Researcher: The target is a cupin domain-containing protein: MNALSQPDSRIELFWFLNNLLAIPVPASSGEDNISVVEQWAPHGDSPPLHIHHSEDEVFVCLKGRLRIHVAGKDIYLEAGGTAIAPKGKPHSFRVESKEGAHFLAITSGKDFEAMVRRVARKATATTLPDPMEPTEEMKAELTRICAEHQIEIVGPPLH

The starting minibinder is: RRIEKLKDAEKLSEEELAEIFRAFVHDPEYRREIEQNDEAVKKFVAVVRELEKRIGPEKLMKYLK

In silico complex, binder last:
Amino acid sequence: MNALSQPDSRIELFWFLNNLLAIPVPASSGEDNISVVEQWAPHGDSPPLHIHHSEDEVFVCLKGRLRIHVAGKDIYLEAGGTAIAPKGKPHSFRVESKEGAHFLAITSGKDFEAMVRRVARKATATTLPDPMEPTEEMKAELTRICAEHQIEIVGPPLH
Amino acid sequence: RRIEKLKDAEKLSEEELAEIFRAFVHDPEYRREIEQNDEAVKKFVAVVRELEKRIGPEKLMKYLK
Repeated sequence: MNALSQPDSRIELFWFLNNLLAIPVPASSGEDNISVVEQWAPHGDSPPLHIHHSEDEVFVCLKGRLRIHVAGKDIYLEAGGTAIAPKGKPHSFRVESKEGAHFLAITSGKDFEAMVRRVARKATATTLPDPMEPTEEMKAELTRICAEHQIEIVGPPLH
Repeated sequence: RRIEKLKDAEKLSEEELAEIFRAFVHDPEYRREIEQNDEAVKKFVAVVRELEKRIGPEKLMKYLK
């Protein structure tokens, strides 16, 4: 976190899994449900391979280095880099930089944001949450909530 | 061959569904083969959904190990 930009303390912050998040552009802000979720993630962070069935997802790297895996291909992003994970395509990411990464996840729908709001808790600090290993029950709950929001977990995290 | 086994998920046994999911998780060549074919992806998603329906998400998640 020390090498990454700090979030504005006036913005509501969330802890989602091992990430710190803000939602600078809620899906409800516009007519087409465009959502911007801002994320700070630690080195090695990677969600399970998944599919968004209702929305495209665009990644914009602000600091650090991300590996974006989409439909069997890897794309590496550094500051200013972008990649898209179209709806229906399996994808994930991994934070490759040792200092962590700061990036945006932009979706063309409200489902990812809604899932985040259900799983996340309000952050009480402007730092990453304490690292934790999810239990099998936590993983199952995440899978169920994702499915309710048209997000299908289909494979392992990236390594 | 393995892609051809991606038939109507509802007609497959739990063992067949689990075999397909384990192959996707543990065989990078099989995974890439599915990932690059849109129809294969749709059929594979049906396999994951049917397996989850039968065994629940807790048991499904253990296959990711």

All structures and binding outcomes here are computed predictions, and none is measured.

The first step changes the binder's M to I at position 61 and L to W at position 64. Is binding increased, decreased or unchanged?

Modeller: Greatly increased, by prediction, so this becomes the parent sequence. Both positions lie in helix 4. L64 rests against the target's G155, whereas W64 also reaches P48, I153, P156 and P157. I61 keeps methionine's contact with target K139 and trades T143 for A140. Elsewhere, binder V45 loses its packing against target H53. A broad aromatic ring plausibly suits the proline and glycine surface, though the two changes share the credit.

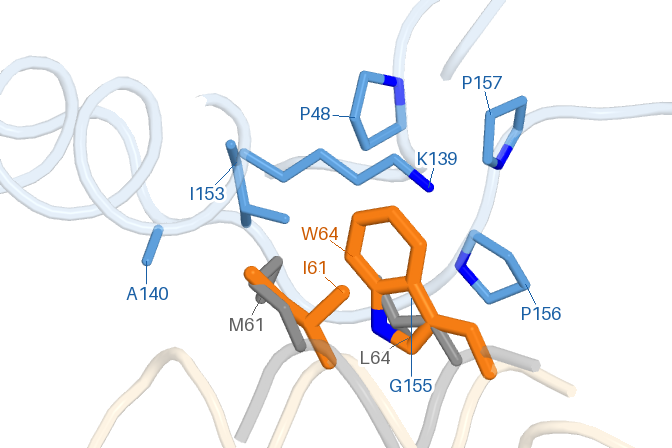
M to I at position 61 and L to W at position 64, with old side chains gray, new ones orange, and target residues including P48, K139 and P156 blue. In every panel, a dashed line is a polar contact in that particular model; the text counts only contacts that most of the models share.

Researcher: Which binds more tightly, the parent sequence or a variant with I to F at position 61?

Modeller: The parent sequence is predicted to. Phenylalanine keeps the contacts with target K139 and A140 and adds T143, so lost contacts don't explain the decline. The rigid ring may fit less comfortably against this target helix.

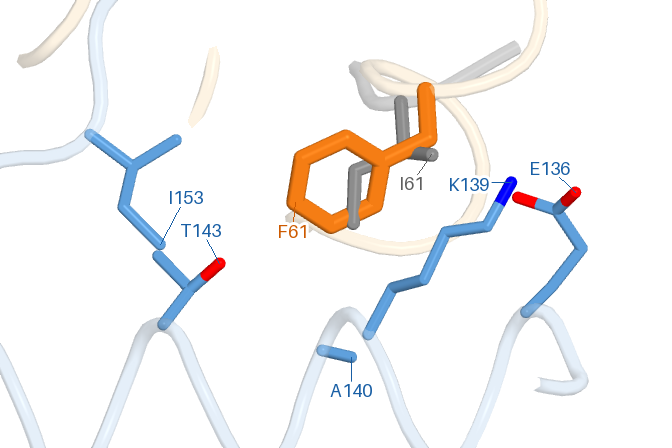
I to F at position 61, with target K139, A140 and T143.

Researcher: After E to S at position 35, does the binder hold on more or less avidly?

Modeller: Far less avidly, the prediction suggests, and it has no reliable placement. E35, in helix 2, hydrogen-bonds to the target's H69 and lies against A71, G72 and P90. Serine can hydrogen-bond too, but is probably too short to do so here.

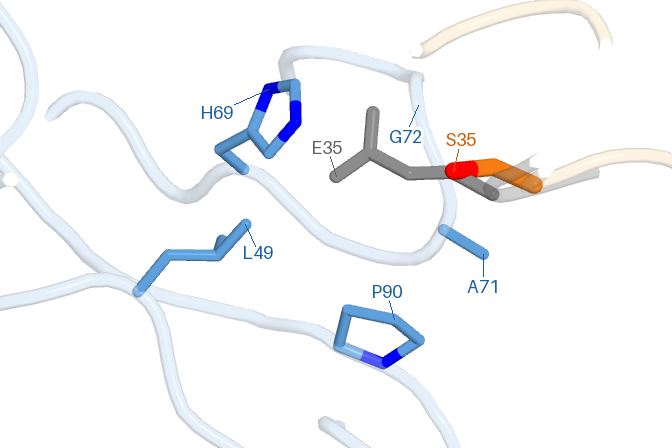
E to S at position 35, overlaid on the parent's pose, with target H69, A71, G72 and P90.

Researcher: Would F to A at position 24, with R to A at position 49, be worth keeping?

Modeller: No, predicted binding falls sharply, and the complex becomes uncertain. In the parent sequence, F24 in helix 1 packs against target L49, and R49 in helix 3 forms a salt bridge with target E152. The alanines remove a hydrophobic ring and a positive charge together, so their separate costs are unknown.

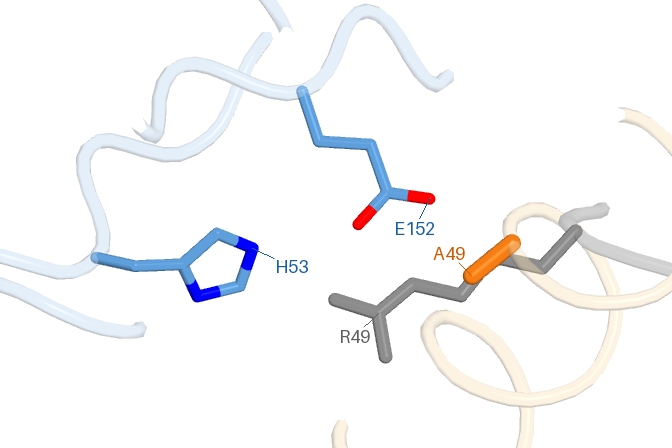
R to A at position 49, with target H53 and E152.

Researcher: Does Q to E at position 36, with E to F at position 52, sacrifice binding strength?

Modeller: Yes, much of the predicted strength goes, with no dependable pose left. Q36 in helix 2 only grazes the target's A71, G72 and K73, and E52 in helix 3 only grazes its T143. Such light contacts don't explain so large a loss.

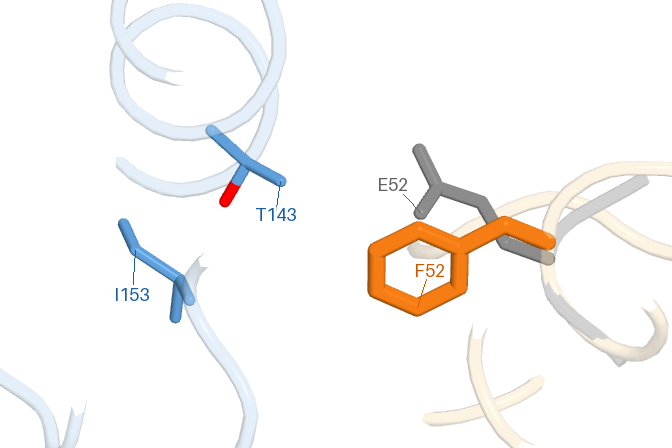
E to F at position 52, overlaid on the parent's pose, with target T143 and I153.

Researcher: How would you classify the effect of I to N at position 61?

Modeller: As a large decrease in predicted binding, with the binder's placement in doubt. Isoleucine sits against target K139 and A140. Asparagine is similar in size but polar, and probably a poor partner for lysine's hydrocarbon stem and alanine's methyl group. Methionine and phenylalanine, both nonpolar, can pack there.

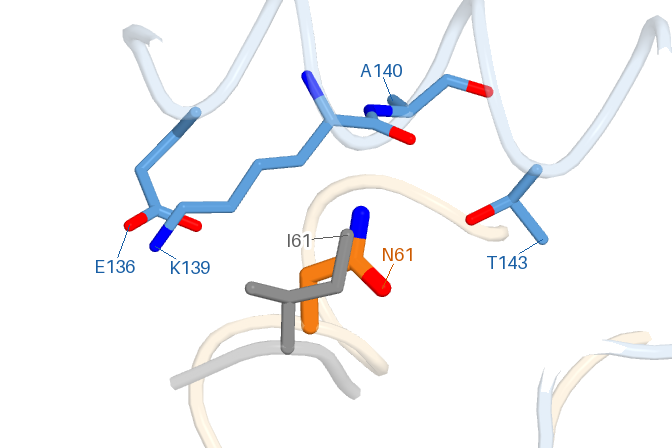
I to N at position 61, with target K139, A140 and T143.

Researcher: Compare R to M at position 49 with the parent sequence. Which binds more tightly?

Modeller: The parent sequence, by a wide predicted margin. Methionine still touches target E152 but cannot form arginine's salt bridge. The binder's E52 also ends up near E152, bringing like charges together, and a new contact between binder P57 and target T143 doesn't compensate. This suggests that position 49 needs its positive charge as well as its reach.

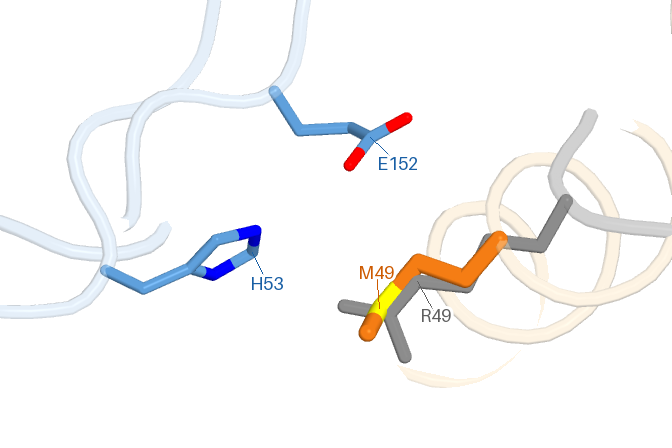
R to M at position 49, with target H53 and E152.

Researcher: With E to D at position 35 and Q to K at position 36, is binding more or less avid?

Modeller: Much less, as modelled, and no clear pose emerges. Aspartate keeps the charge but is one carbon shorter, so it may miss the hydrogen bond to target H69. Lysine also brings a positive charge near target K73. Either could be responsible.

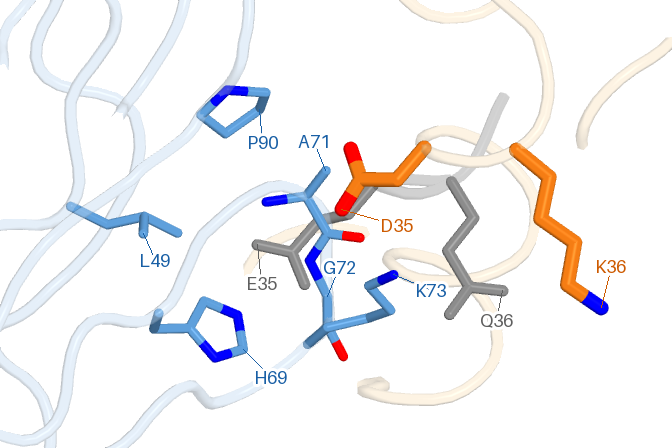
E to D at position 35 and Q to K at position 36, with target H69, G72 and K73.

Researcher: Is V to R at position 45 worth adopting?

Modeller: No, expected binding drops steeply, and the binder has no convincing position. V45, in helix 3, lightly touches the target's I51, E152 and V154. Arginine might seem a partner for that glutamate, but a long, charged side chain may not fit beside the two hydrophobic residues.

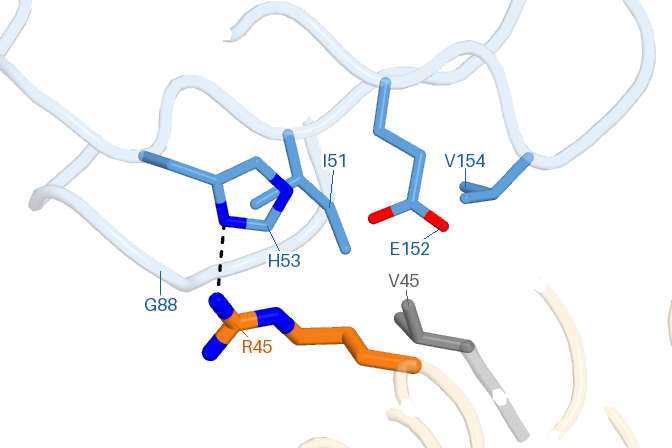
V to R at position 45, with target I51, E152 and V154.

Researcher: Does E to K at position 58, with W to L at position 64, cost binding strength?

Modeller: Yes, the predicted cost is large, and the pose is unreliable. In helix 4, E58 packs against target A140 and forms a salt bridge with R144, which lysine would tend to repel. Restoring leucine removes the ring spanning the target's P48, I153 and G155 through P157. Both losses are plausible, and this step doesn't separate them.

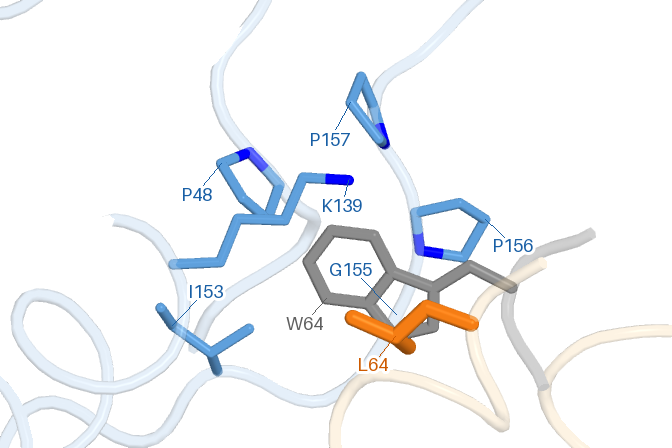
W to L at position 64, with target P48, I153, G155, P156 and P157.

Researcher: Take E to Y at position 35 with F to M at position 44. Does binding rise, fall or stay level?

Modeller: It is computed to fall a long way, leaving no trustworthy pose. Tyrosine is bulky and neutral, and may not reproduce glutamate's fit against target H69. F44, in helix 3, only brushes target V154, but its replacement could contribute too.

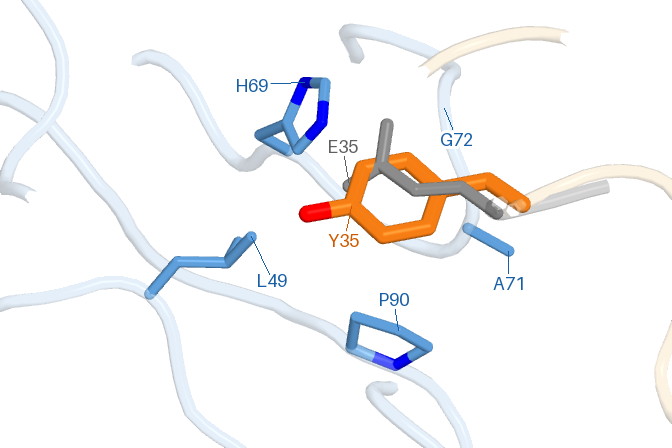
E to Y at position 35, overlaid on the parent's pose, with target H69, A71 and P90.

Researcher: Which holds tighter, the parent sequence or a variant with E to R at position 52 and E to D at position 58?

Modeller: The parent sequence is predicted to, by far, and the variant's placement is unresolved. The shorter aspartate may struggle to keep the salt bridge to target R144. E52 hardly meets target T143, but reversing its charge could disturb its surroundings. Neither change is isolated.

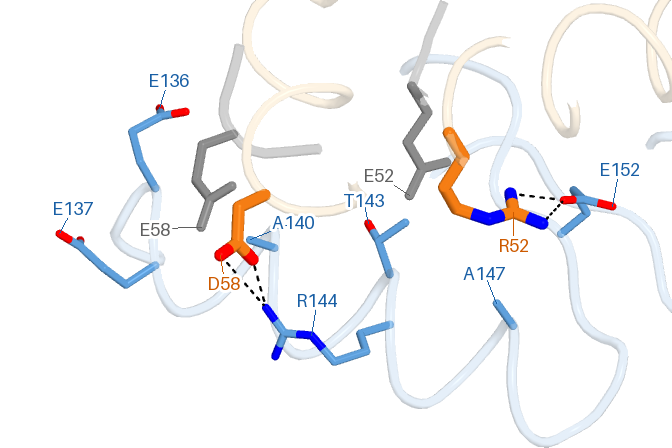
E to R at position 52 and E to D at position 58, with target A140, T143 and R144.

Researcher: After K to N at position 62, is the target bound more or less avidly?

Modeller: Less avidly, it seems from the prediction. K62, in helix 4, lies against target E136, while asparagine scarcely reaches it. A shorter, neutral side chain probably gives up both packing and charge attraction.

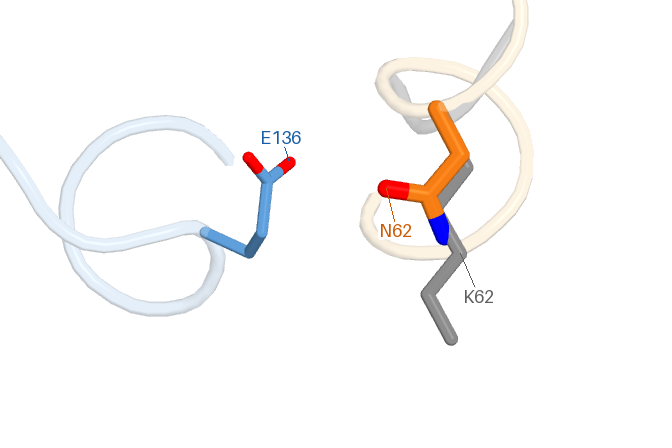
K to N at position 62, with target E136.

Researcher: Would you keep Q to W at position 36 together with K to R at position 62?

Modeller: No, modelled binding declines greatly, and the pose becomes doubtful. Tryptophan adds considerable bulk where glutamine skims the target's A71, G72 and K73, while arginine preserves the positive charge near target E136. Crowding by tryptophan is plausible, though this pair alone can't establish it.

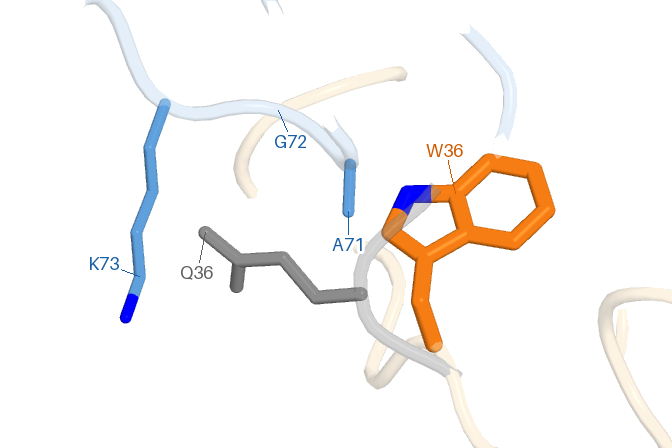
Q to W at position 36, overlaid on the parent's pose, with target A71, G72 and K73.

Researcher: Does K to R at position 62 alone sacrifice strength?

Modeller: No, predicted strength improves, and the change joins the parent sequence. Arginine keeps the packing against target E136 and adds a salt bridge, perhaps because its longer, forked side chain meets the carboxylate more easily. This also points to tryptophan at position 36 as the problem in the previous step.

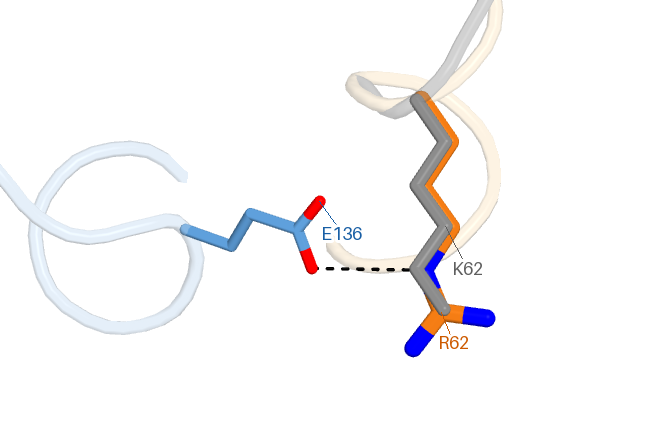
K to R at position 62, with target E136.

Researcher: With Q to E at position 36 and F to L at position 44, is binding increased, decreased or unchanged?

Modeller: Increased, according to the prediction, and both enter the parent sequence. E36 just brushes target A71, dropping glutamine's faint contacts with G72 and K73. L44 loses the light touch on target V154 and has no consistent target contact. The contacts don't explain the gain, and neither change can be credited alone. Since E36 is tolerated here, phenylalanine at position 52 becomes the likelier cause of that earlier pair's loss, although the backgrounds differ.

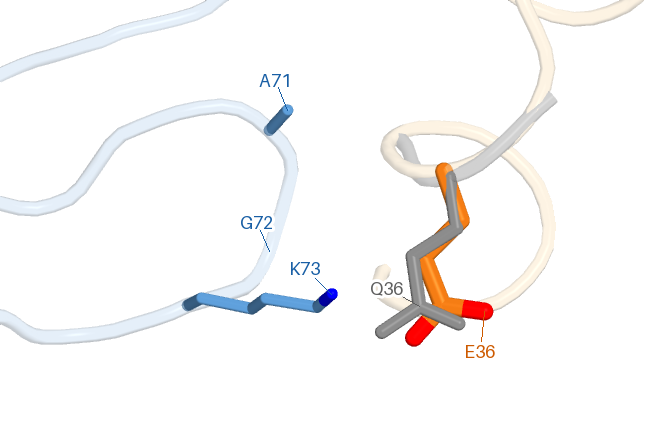
Q to E at position 36, with target A71, G72 and K73.

Researcher: Set L to F at position 60 against this parent sequence. Which binds more tightly?

Modeller: The prediction strongly favors the parent sequence. L60, in helix 4, makes no stable contact with the target, whereas phenylalanine reaches its T143. That added contact doesn't account for the loss. Possibly the larger ring upsets the packing of the binder's own helices.

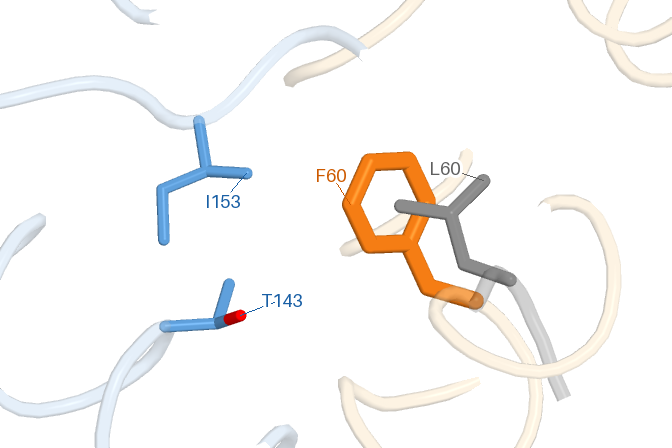
L to F at position 60, with target T143 and I153.

Researcher: After E to P at position 52 and P to F at position 57, is binding more or less avid?

Modeller: Far less avid, as computed, with no settled pose. Proline lacks a backbone amide hydrogen and may distort helix 3. In helix 4, a large ring replaces the compact P57 that rests against target A140 and R144. Either change could spoil the fit.

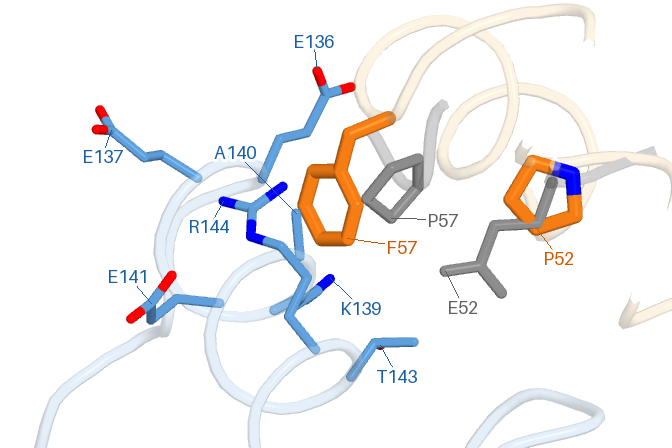
E to P at position 52 and P to F at position 57, overlaid on the parent's pose, with target A140, T143 and R144.

Researcher: Which design is best overall?

Modeller: The one carrying I61, W64, R62, E36 and L44, which is predicted to bind far better than the start, with a confidently modelled interface. Its sequence is: RRIEKLKDAEKLSEEELAEIFRAFVHDPEYRREIEENDEAVKKLVAVVRELEKRIGPEKLIRYWK

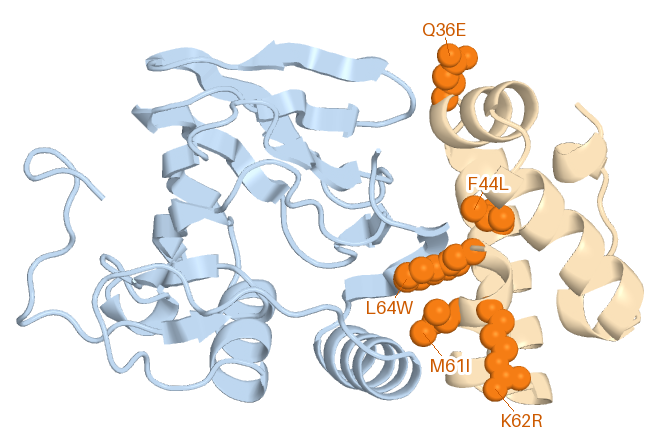
The whole final complex, with the target pale blue, the binder pale orange, and side chains that differ from the start as orange spheres.

Researcher: What does this target want from a binder?

Modeller: The predictions favor nonpolar packing supported by well-placed charges. The binder's broad W64 covers the target's P48, I153 and G155 through P157, and a compact hydrophobic I61 fits against target K139 and A140. Binder F21, F24 and V25 together cover target L49, V154 and P156, while V41 meets target P90 and P57 meets target A140 and R144.

Among the polar contacts, they favor glutamate at position 35 for target H69, arginine at 49 for target E152, and arginine at 62 for target E136, which also pairs with binder K65. The acidic D38 and E58 pair with the target's K89 and R144, respectively.

They argue against shortening E35, removing the positive charge at 49 or 62, and placing asparagine at 61 or arginine at 45. They also disfavor phenylalanine at 60 or 61, where it touches more of the target yet lowers predicted binding.